# Mutating an antibody against a BolA family regulator

A histidine on a loop of the target, a BolA family transcriptional regulator from Pseudomonadota, meets both chains of our starting antibody Fv. It offers a ring to pack against and a backbone for hydrogen bonding, within a site that extends across nearby strands and a helical surface.

Target sequence: MMEPDAIRALLQTGLNEADVEVVGDGRHFQARIVTPDFEGIPLLRRHRMVYDLLQTHIDGDVLHAISMRTLTPAQAAAEQD

Starting Fv: VH: QVQLVQSGAEVKKPGSSVKVSCKASGGLLAIYTISWVRQAPGQGLEWMGWILSLFDVPNYAQKFQGRVIITADESSNTAYMELNSLKSEDTAVYYCAKTMQPDGDEIVYDFDGPLDIWGQGTMVTVSS VL: DIVLTQTPLSLPVSLGDQASISCRSSQSVLEYKGNSYLHWYLQKPGQSPKLLIYKASKRFSGVPDRFSGSGSGTDFTLKISRVEAEDLGVYFCSQVSESLRITFGAGTKLELK

Folding the sequences together gives this model.
Amino acid sequence: MMEPDAIRALLQTGLNEADVEVVGDGRHFQARIVTPDFEGIPLLRRHRMVYDLLQTHIDGDVLHAISMRTLTPAQAAAEQD
Amino acid sequence: QVQLVQSGAEVKKPGSSVKVSCKASGGLLAIYTISWVRQAPGQGLEWMGWILSLFDVPNYAQKFQGRVIITADESSNTAYMELNSLKSEDTAVYYCAKTMQPDGDEIVYDFDGPLDIWGQGTMVTVSS
Amino acid sequence: DIVLTQTPLSLPVSLGDQASISCRSSQSVLEYKGNSYLHWYLQKPGQSPKLLIYKASKRFSGVPDRFSGSGSGTDFTLKISRVEAEDLGVYFCSQVSESLRITFGAGTKLELK
């Protein structure tokens, strides 16, 4: 089973200057990821980038569901308003 | 509203292959998990496998491993199921169906949900 | 593989009758946050299957409230309080396993006496 903290660490290591929050229960996860690496990147390509980082470490486990909020720092700042 | 439209009926000889298409309209195939399910005449439903096209990772039922290839093409918004080495027992209606997504604004990649939208089915007949 | 056994295989009714269809699983059906991953589909003659009930008891959008589902573990039931002509067809139960593999019951044909 993947733990939320393990997912968070993978994403923080794989993305530059990332602010990552993950909640979940080993099968169903919600992630919020803020990184400048998403600048100029369309939404579904951001999701593919995230999944690719997770794919290398989910061998032997089965992911049942994931949702992702993938934001640039500017987008994250705009949400605070 | 999302619809899945499948390619037309096919008649095949034993030993050949068939490739059935499943085109999504009213939605973006890339975010769907698409299953393939078949039904032989007068029989029940048999799951063959699924794919999530964005991640290009299929999962196959053990019975079909090695004979079935499930793919997706984001540019045409279409999923495909290819079944090789056809036998008369493969005569069936082949359905594509998508996994239901939860309500809400966020995209949820859900692999364990029910099948909420089904294509119209494609009859494949395998005869000598 | 998880085997789903439906009873009865054929259920003759008169319109207005109550109907009850059983689905028994060879192993406990996957449960997550109190929801059993056991679903019901209706296939009317000449049509594709349609989702009716999901996660044992939740009605899909547009499904009338005369349909209800219940059960947990290995035993599940679909009930129709007053059968209408549009309800005739074959009912399938289905489960999604821990490994995301899908199986179906053999079906229950709801038909007029």

That histidine is target H64. Numbering is sequential along each chain, rather than following an antibody scheme. Every structure and outcome here is computed; none is measured. Each step mutates the best design so far, called the reference.

## Step 1: heavy-chain V57K and T99I

Problem: Heavy-chain V57 in CDR-H2 grazes target Y51 and Q55, while T99 in CDR-H3 has no lasting target contact. What do lysine and isoleucine, respectively, do here?

Solution: The pair is computed to be favorable and enters the reference. The longer K57 packs against target Q55, while I99 stays out of contact. Added reach or altered packing inside the antibody could contribute, but this step cannot separate them.

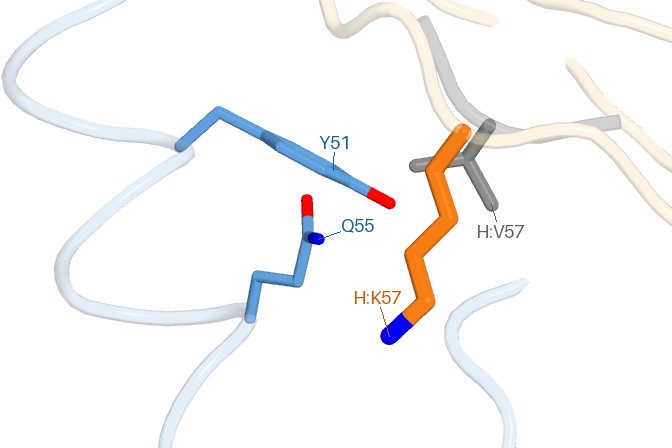
Heavy-chain V57K beside target Y51 and Q55, with the old side chain gray, the new one orange and target residues blue. Here and below, any dashes link polar atoms that lie close in one sampled model; the text counts only contacts that most of the models share.

## Step 2: heavy-chain D110T

Problem: Heavy-chain D110 in CDR-H3 brushes target H64 and A65. What happens with an uncharged threonine?

Solution: The modelled interaction gets stronger, and D110T is carried forward. Threonine touches the same residues just as lightly, and heavy-chain D112 loses its hydrogen bond to target H64. The contacts do not explain the gain.

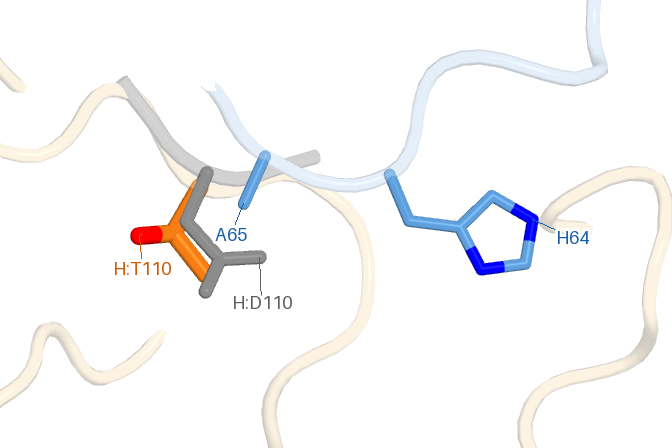
Heavy-chain D110T beside target H64 and A65.

## Step 3: heavy-chain E106Y and light-chain Y32S

Problem: Heavy-chain E106 in CDR-H3 packs against and hydrogen-bonds to target S67. Light-chain Y32 in CDR-L1 lies against target D25 and H28, hydrogen-bonding to D25. What if one position gains a ring and the other loses one?

Solution: Predicted binding hardly changes, so the reference stays. Y106 still packs against target S67, S32 only skims its former partners, and heavy-chain Y109 loses its packing with target M68. Both hydrogen bonds may be dispensable, although the mutations could offset each other.

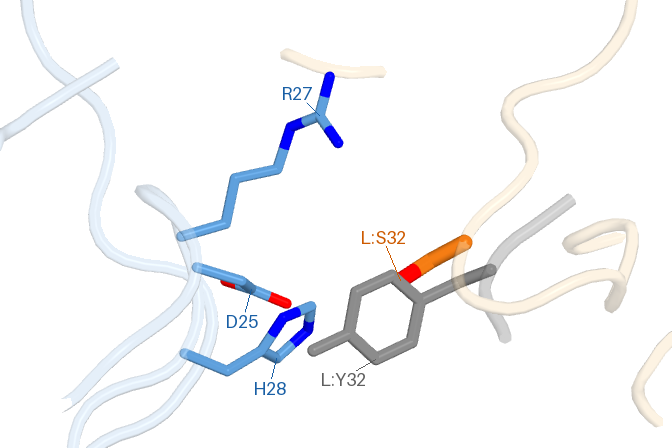
Light-chain Y32S near target D25, R27 and H28.

## Step 4: heavy-chain Y109I

Problem: Heavy-chain Y109 in CDR-H3 nestles against target H47, I66 and M68, hydrogen-bonds to H47 and pairs its backbone with that of I66. How does isoleucine compare?

Solution: This variant is expected to be a much weaker binder and is dropped. Only the backbone hydrogen bond survives. A short, branched hydrocarbon has no polar tip and probably cannot span the surface that tyrosine covers.

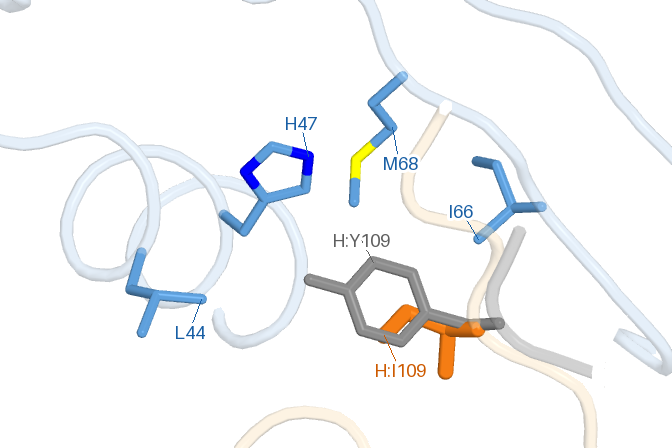
Heavy-chain Y109I among target L44, H47, I66 and M68.

## Step 5: heavy-chain E106I

Problem: Heavy-chain E106 meets target S67 through packing and a hydrogen bond. What does a nonpolar side chain change?

Solution: The mutation is computed to be neutral and is not kept. Isoleucine makes only glancing contact with target S67. Together with step 3, this suggests that the hydrogen bond adds little, perhaps because water can substitute for it.

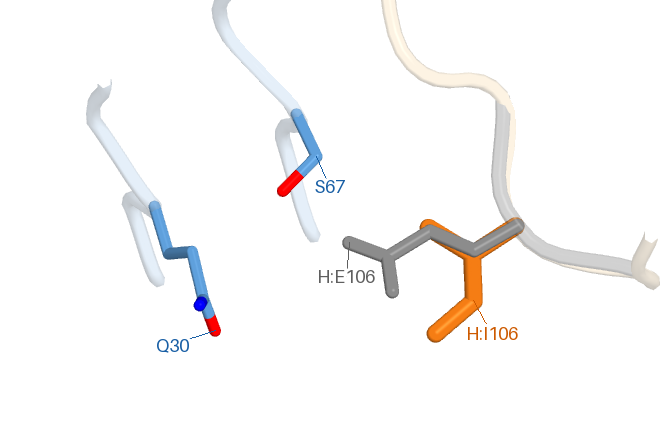
Heavy-chain E106I near target Q30 and S67.

## Step 6: heavy-chain F55Y

Problem: Heavy-chain F55 in CDR-H2 rests on target Y51, a helix residue. What comes of adding a hydroxyl?

Solution: The modelled interaction holds level, and the reference stands. Y55 packs against target Y51, D52 and Q55 and hydrogen-bonds to D52. Heavy-chain L52 and F111 also gain packing with target Y51, as heavy-chain L54 does with target H47. The cost of stripping water from polar groups may cancel these additions.

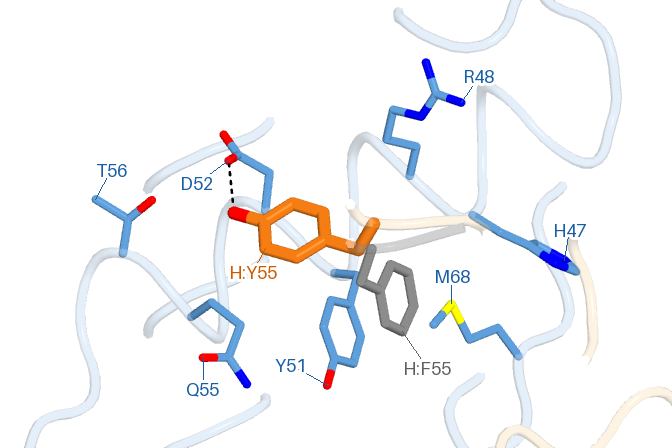
Heavy-chain F55Y with target residues including Y51, D52 and Q55.

## Step 7: light-chain L100G

Problem: Light-chain L100 in CDR-L3 leans on target H64. What follows from removing its side chain?

Solution: The modelled interaction gets much weaker, so leucine stays. Glycine makes no lasting target contact, although heavy-chain D112 regains its hydrogen bond to target H64. Lost packing against the histidine is a likely cause, and glycine may also loosen CDR-L3.

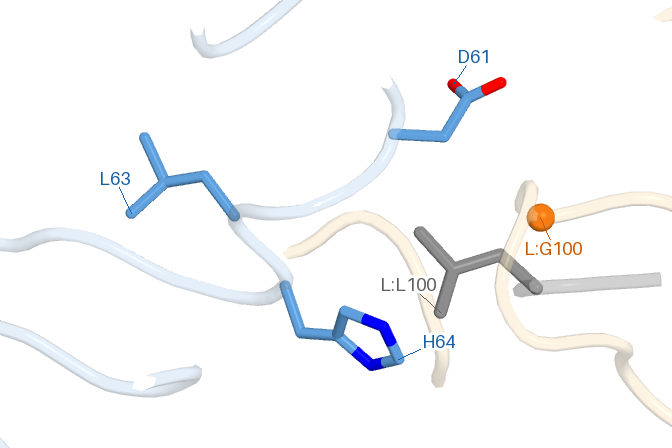
Light-chain L100G near target D61, L63 and H64.

## Step 8: heavy-chain Y109F

Problem: Heavy-chain Y109 sets its ring against target H47, I66 and M68 while hydrogen-bonding to H47. How does the ring fare without its hydroxyl?

Solution: The mutation is computed to be strongly unfavorable and is discarded. Phenylalanine preserves the packing and the backbone bond to target I66, and heavy-chain L28, L54 and F111 even gain packing. Both replacements at this position lose the hydrogen bond to target H47, making it the likeliest reason that tyrosine matters.

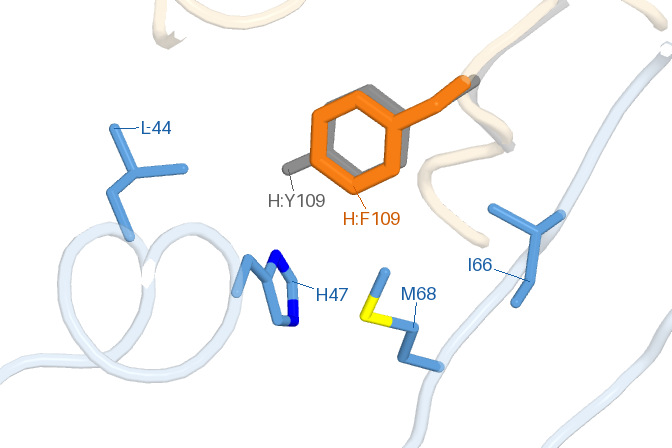
Heavy-chain Y109F among target L44, H47, I66 and M68.

## Step 9: light-chain L30P

Problem: Light-chain L30 in CDR-L1 just reaches target R27 and H64. What is the effect of proline, which restricts the backbone?

Solution: Binding is expected to be similar, leaving the reference unchanged. Proline has no persistent target contact, so leucine's faint touches seem to contribute little.

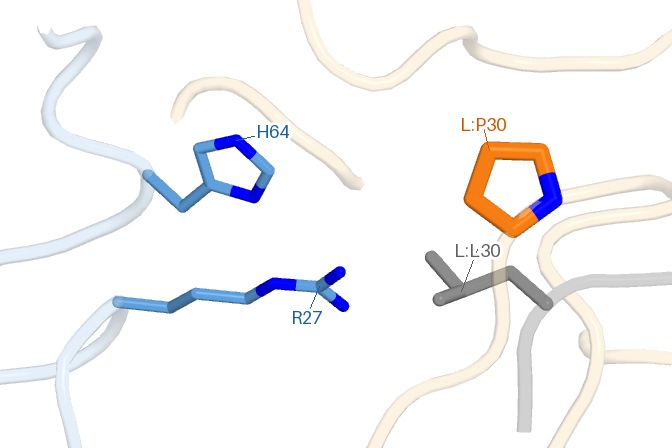
Light-chain L30P near target R27 and H64.

## Step 10: light-chain E98H

Problem: Light-chain E98 in CDR-L3 forms a salt bridge with target R27 and a backbone hydrogen bond to target H64. What happens when histidine replaces the acid?

Solution: The computed effect is negligible, and glutamate is retained. The salt bridge disappears, the backbone bond persists, and heavy-chain L28 gains packing with target L44. The charge pair may be worth little, as is common where water competes for both partners.

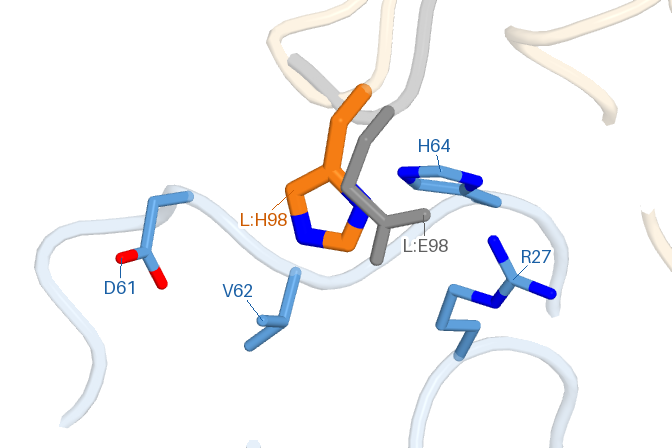
Light-chain E98H near target R27, D61, V62 and H64.

## Step 11: heavy-chain D112E

Problem: Heavy-chain D112 in CDR-H3 hydrogen-bonds to target H28 and sits against H64. What does a longer acid do?

Solution: The variant is expected to bind about equally well and is not adopted. Glutamate packs against and hydrogen-bonds to both target histidines. Holding a more flexible side chain in place may offset the added contacts.

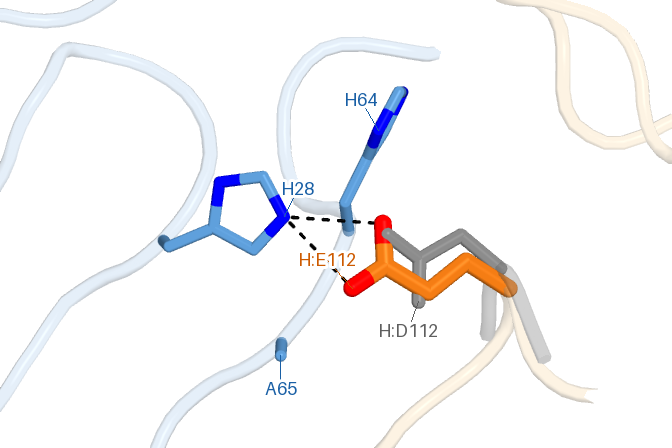
Heavy-chain D112E beside target H28, H64 and A65.

## Step 12: heavy-chain I107L

Problem: Heavy-chain I107 in CDR-H3 lightly touches target L43, L44, H47, I66, S67 and M68. Does the position of its branch matter?

Solution: The modelled interaction is essentially unchanged, as is the reference. Leucine brushes only target H47, I66 and S67. Neither isomer fits snugly, which may explain the tolerance.

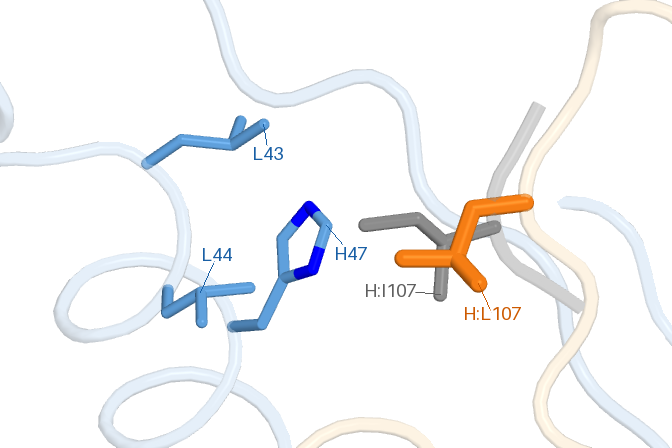
Heavy-chain I107L near target L43, L44 and H47.

## Step 13: heavy-chain D112F

Problem: Heavy-chain D112 bridges two target histidines, hydrogen-bonding to H28 and packing against H64. How does an aromatic ring compare?

Solution: A weaker binder is expected, so aspartate remains. Phenylalanine packs against both histidines but hydrogen-bonds to neither. Since glutamate is tolerated, the position probably favors a hydrogen-bond acceptor or negative charge, though the ring's bulk could also matter.

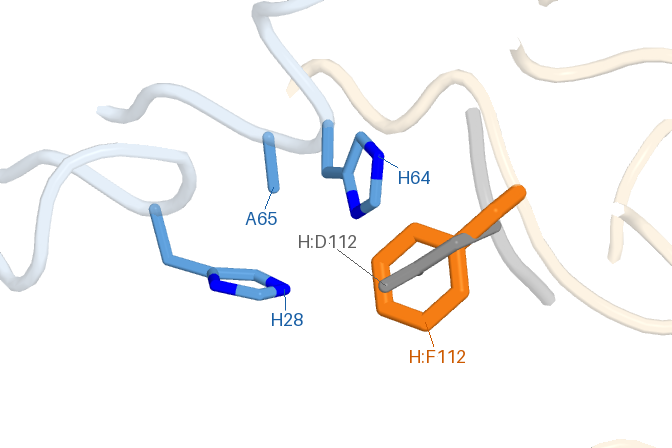
Heavy-chain D112F beside target H28, H64 and A65.

## Step 14: heavy-chain K57V

Problem: In the current reference, heavy-chain K57 only skims target Y51 and Q55. What happens on returning to valine?

Solution: The reversal is computed to be neutral, and lysine stays. Valine packs against target Y51, while heavy-chain Y109 loses its packing with target M68. This hints that heavy-chain T99I supplies the gain in step 1, although the background now also includes D110T.

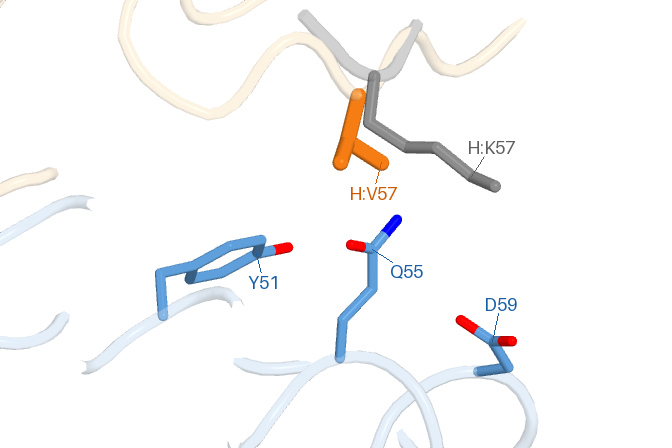
Heavy-chain K57V near target Y51, Q55 and D59.

## Step 15: light-chain E31V

Problem: Light-chain E31 in CDR-L1 makes marginal contact with target R27. What does trading its charge for a small hydrophobic group do?

Solution: Predicted binding stays about the same, and the mutation is set aside. Valine's contact with target R27 is equally marginal, suggesting that this position is too peripheral for its charge to count.

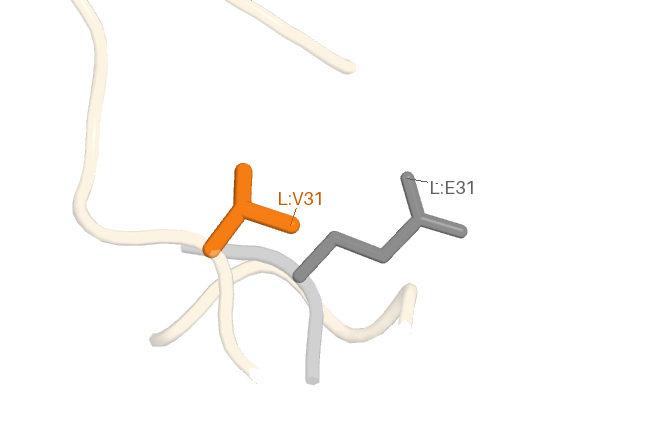
Light-chain E31V, with no target residue close enough to draw.

## Step 16: heavy-chain P58T

Problem: Heavy-chain P58 in CDR-H2 has no sustained contact with the target. What does threonine change?

Solution: The variant is expected to be a stronger binder and becomes the reference. Threonine also stays out of contact. Heavy-chain framework residue E74 loses its salt bridge with target R48, and heavy-chain Y109 its packing with target M68. These contacts cannot account for the gain; removing proline may let CDR-H2 settle differently.

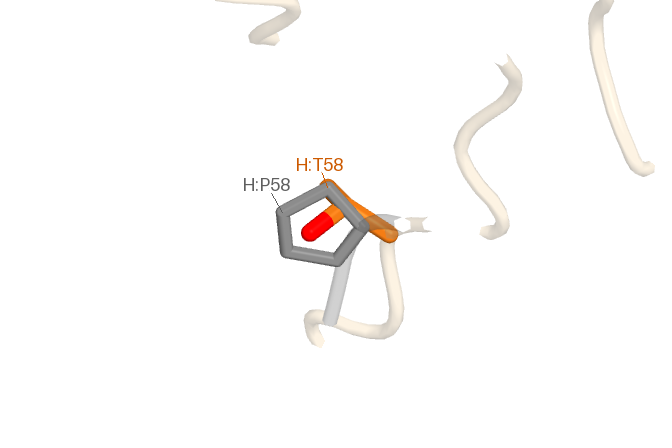
Heavy-chain P58T, with no target residue near enough to show.

## Step 17: heavy-chain F55Y and K57R

Problem: Heavy-chain F55 now rests on target R48 and Y51, while heavy-chain K57 packs against Y51 and hydrogen-bonds to the backbone of target G60. How do tyrosine and arginine fare together?

Solution: The modelled interaction gets weaker, and neither mutation is kept. Y55 retains the same packing partners. R57 hydrogen-bonds to the backbones of target G60 and L63 but gives up packing with Y51. Because F55Y alone is neutral in step 6, arginine is a plausible cause, but the reference differs and neither mutation is isolated here.

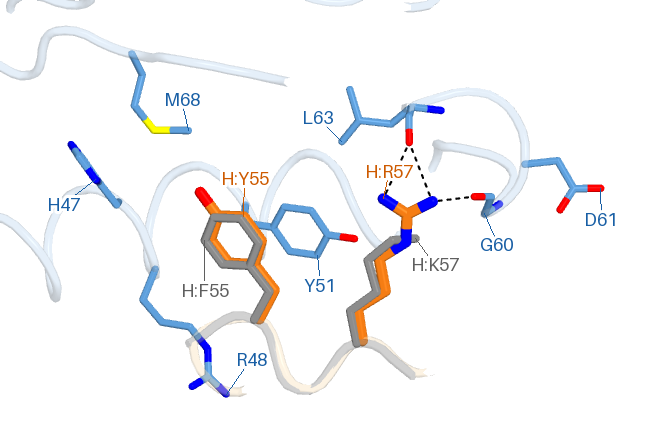
Heavy-chain F55Y and K57R with target residues including R48, Y51, G60 and L63.

## The resulting design

The best design is the reference from step 16, carrying heavy-chain V57K, P58T, T99I and D110T. It is expected to be a much stronger binder than the starting Fv, and its interface is predicted with confidence.

Final Fv: VH: QVQLVQSGAEVKKPGSSVKVSCKASGGLLAIYTISWVRQAPGQGLEWMGWILSLFDKTNYAQKFQGRVIITADESSNTAYMELNSLKSEDTAVYYCAKIMQPDGDEIVYTFDGPLDIWGQGTMVTVSS VL: DIVLTQTPLSLPVSLGDQASISCRSSQSVLEYKGNSYLHWYLQKPGQSPKLLIYKASKRFSGVPDRFSGSGSGTDFTLKISRVEAEDLGVYFCSQVSESLRITFGAGTKLELK

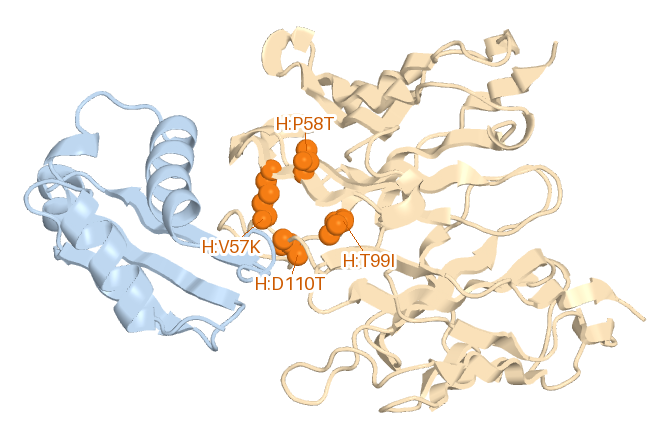
The whole final complex, with the target pale blue, the binder pale orange and side chains that differ from the start as orange spheres.

## What this target wants from a binder

The predictions favor a binder organized around the target's histidines. Target H47 calls for tyrosine at heavy-chain 109, with both ring and hydroxyl. Target H64 favors hydrophobic packing from light-chain L100, and target H28 an acid of either length at heavy-chain 112. Backbone hydrogen bonds from heavy-chain Y109 and F111 to target I66 and H64 align CDR-H3, while heavy-chain I31, L54 and F55 cover the helical patch of target L44, R48 and Y51.

Heavy-chain 106 and 107 and light-chain 30, 31 and 98 tolerate the substitutions tried. The predicted gains come from mutating positions with little or no initial target contact, including threonines at heavy-chain 58 and 110, whereas extra hydrogen bonds alone do not reliably help. The predictions argue against removing the hydroxyl of heavy-chain Y109, reducing light-chain L100 to glycine, putting phenylalanine at heavy-chain 112, or combining heavy-chain F55Y with K57R.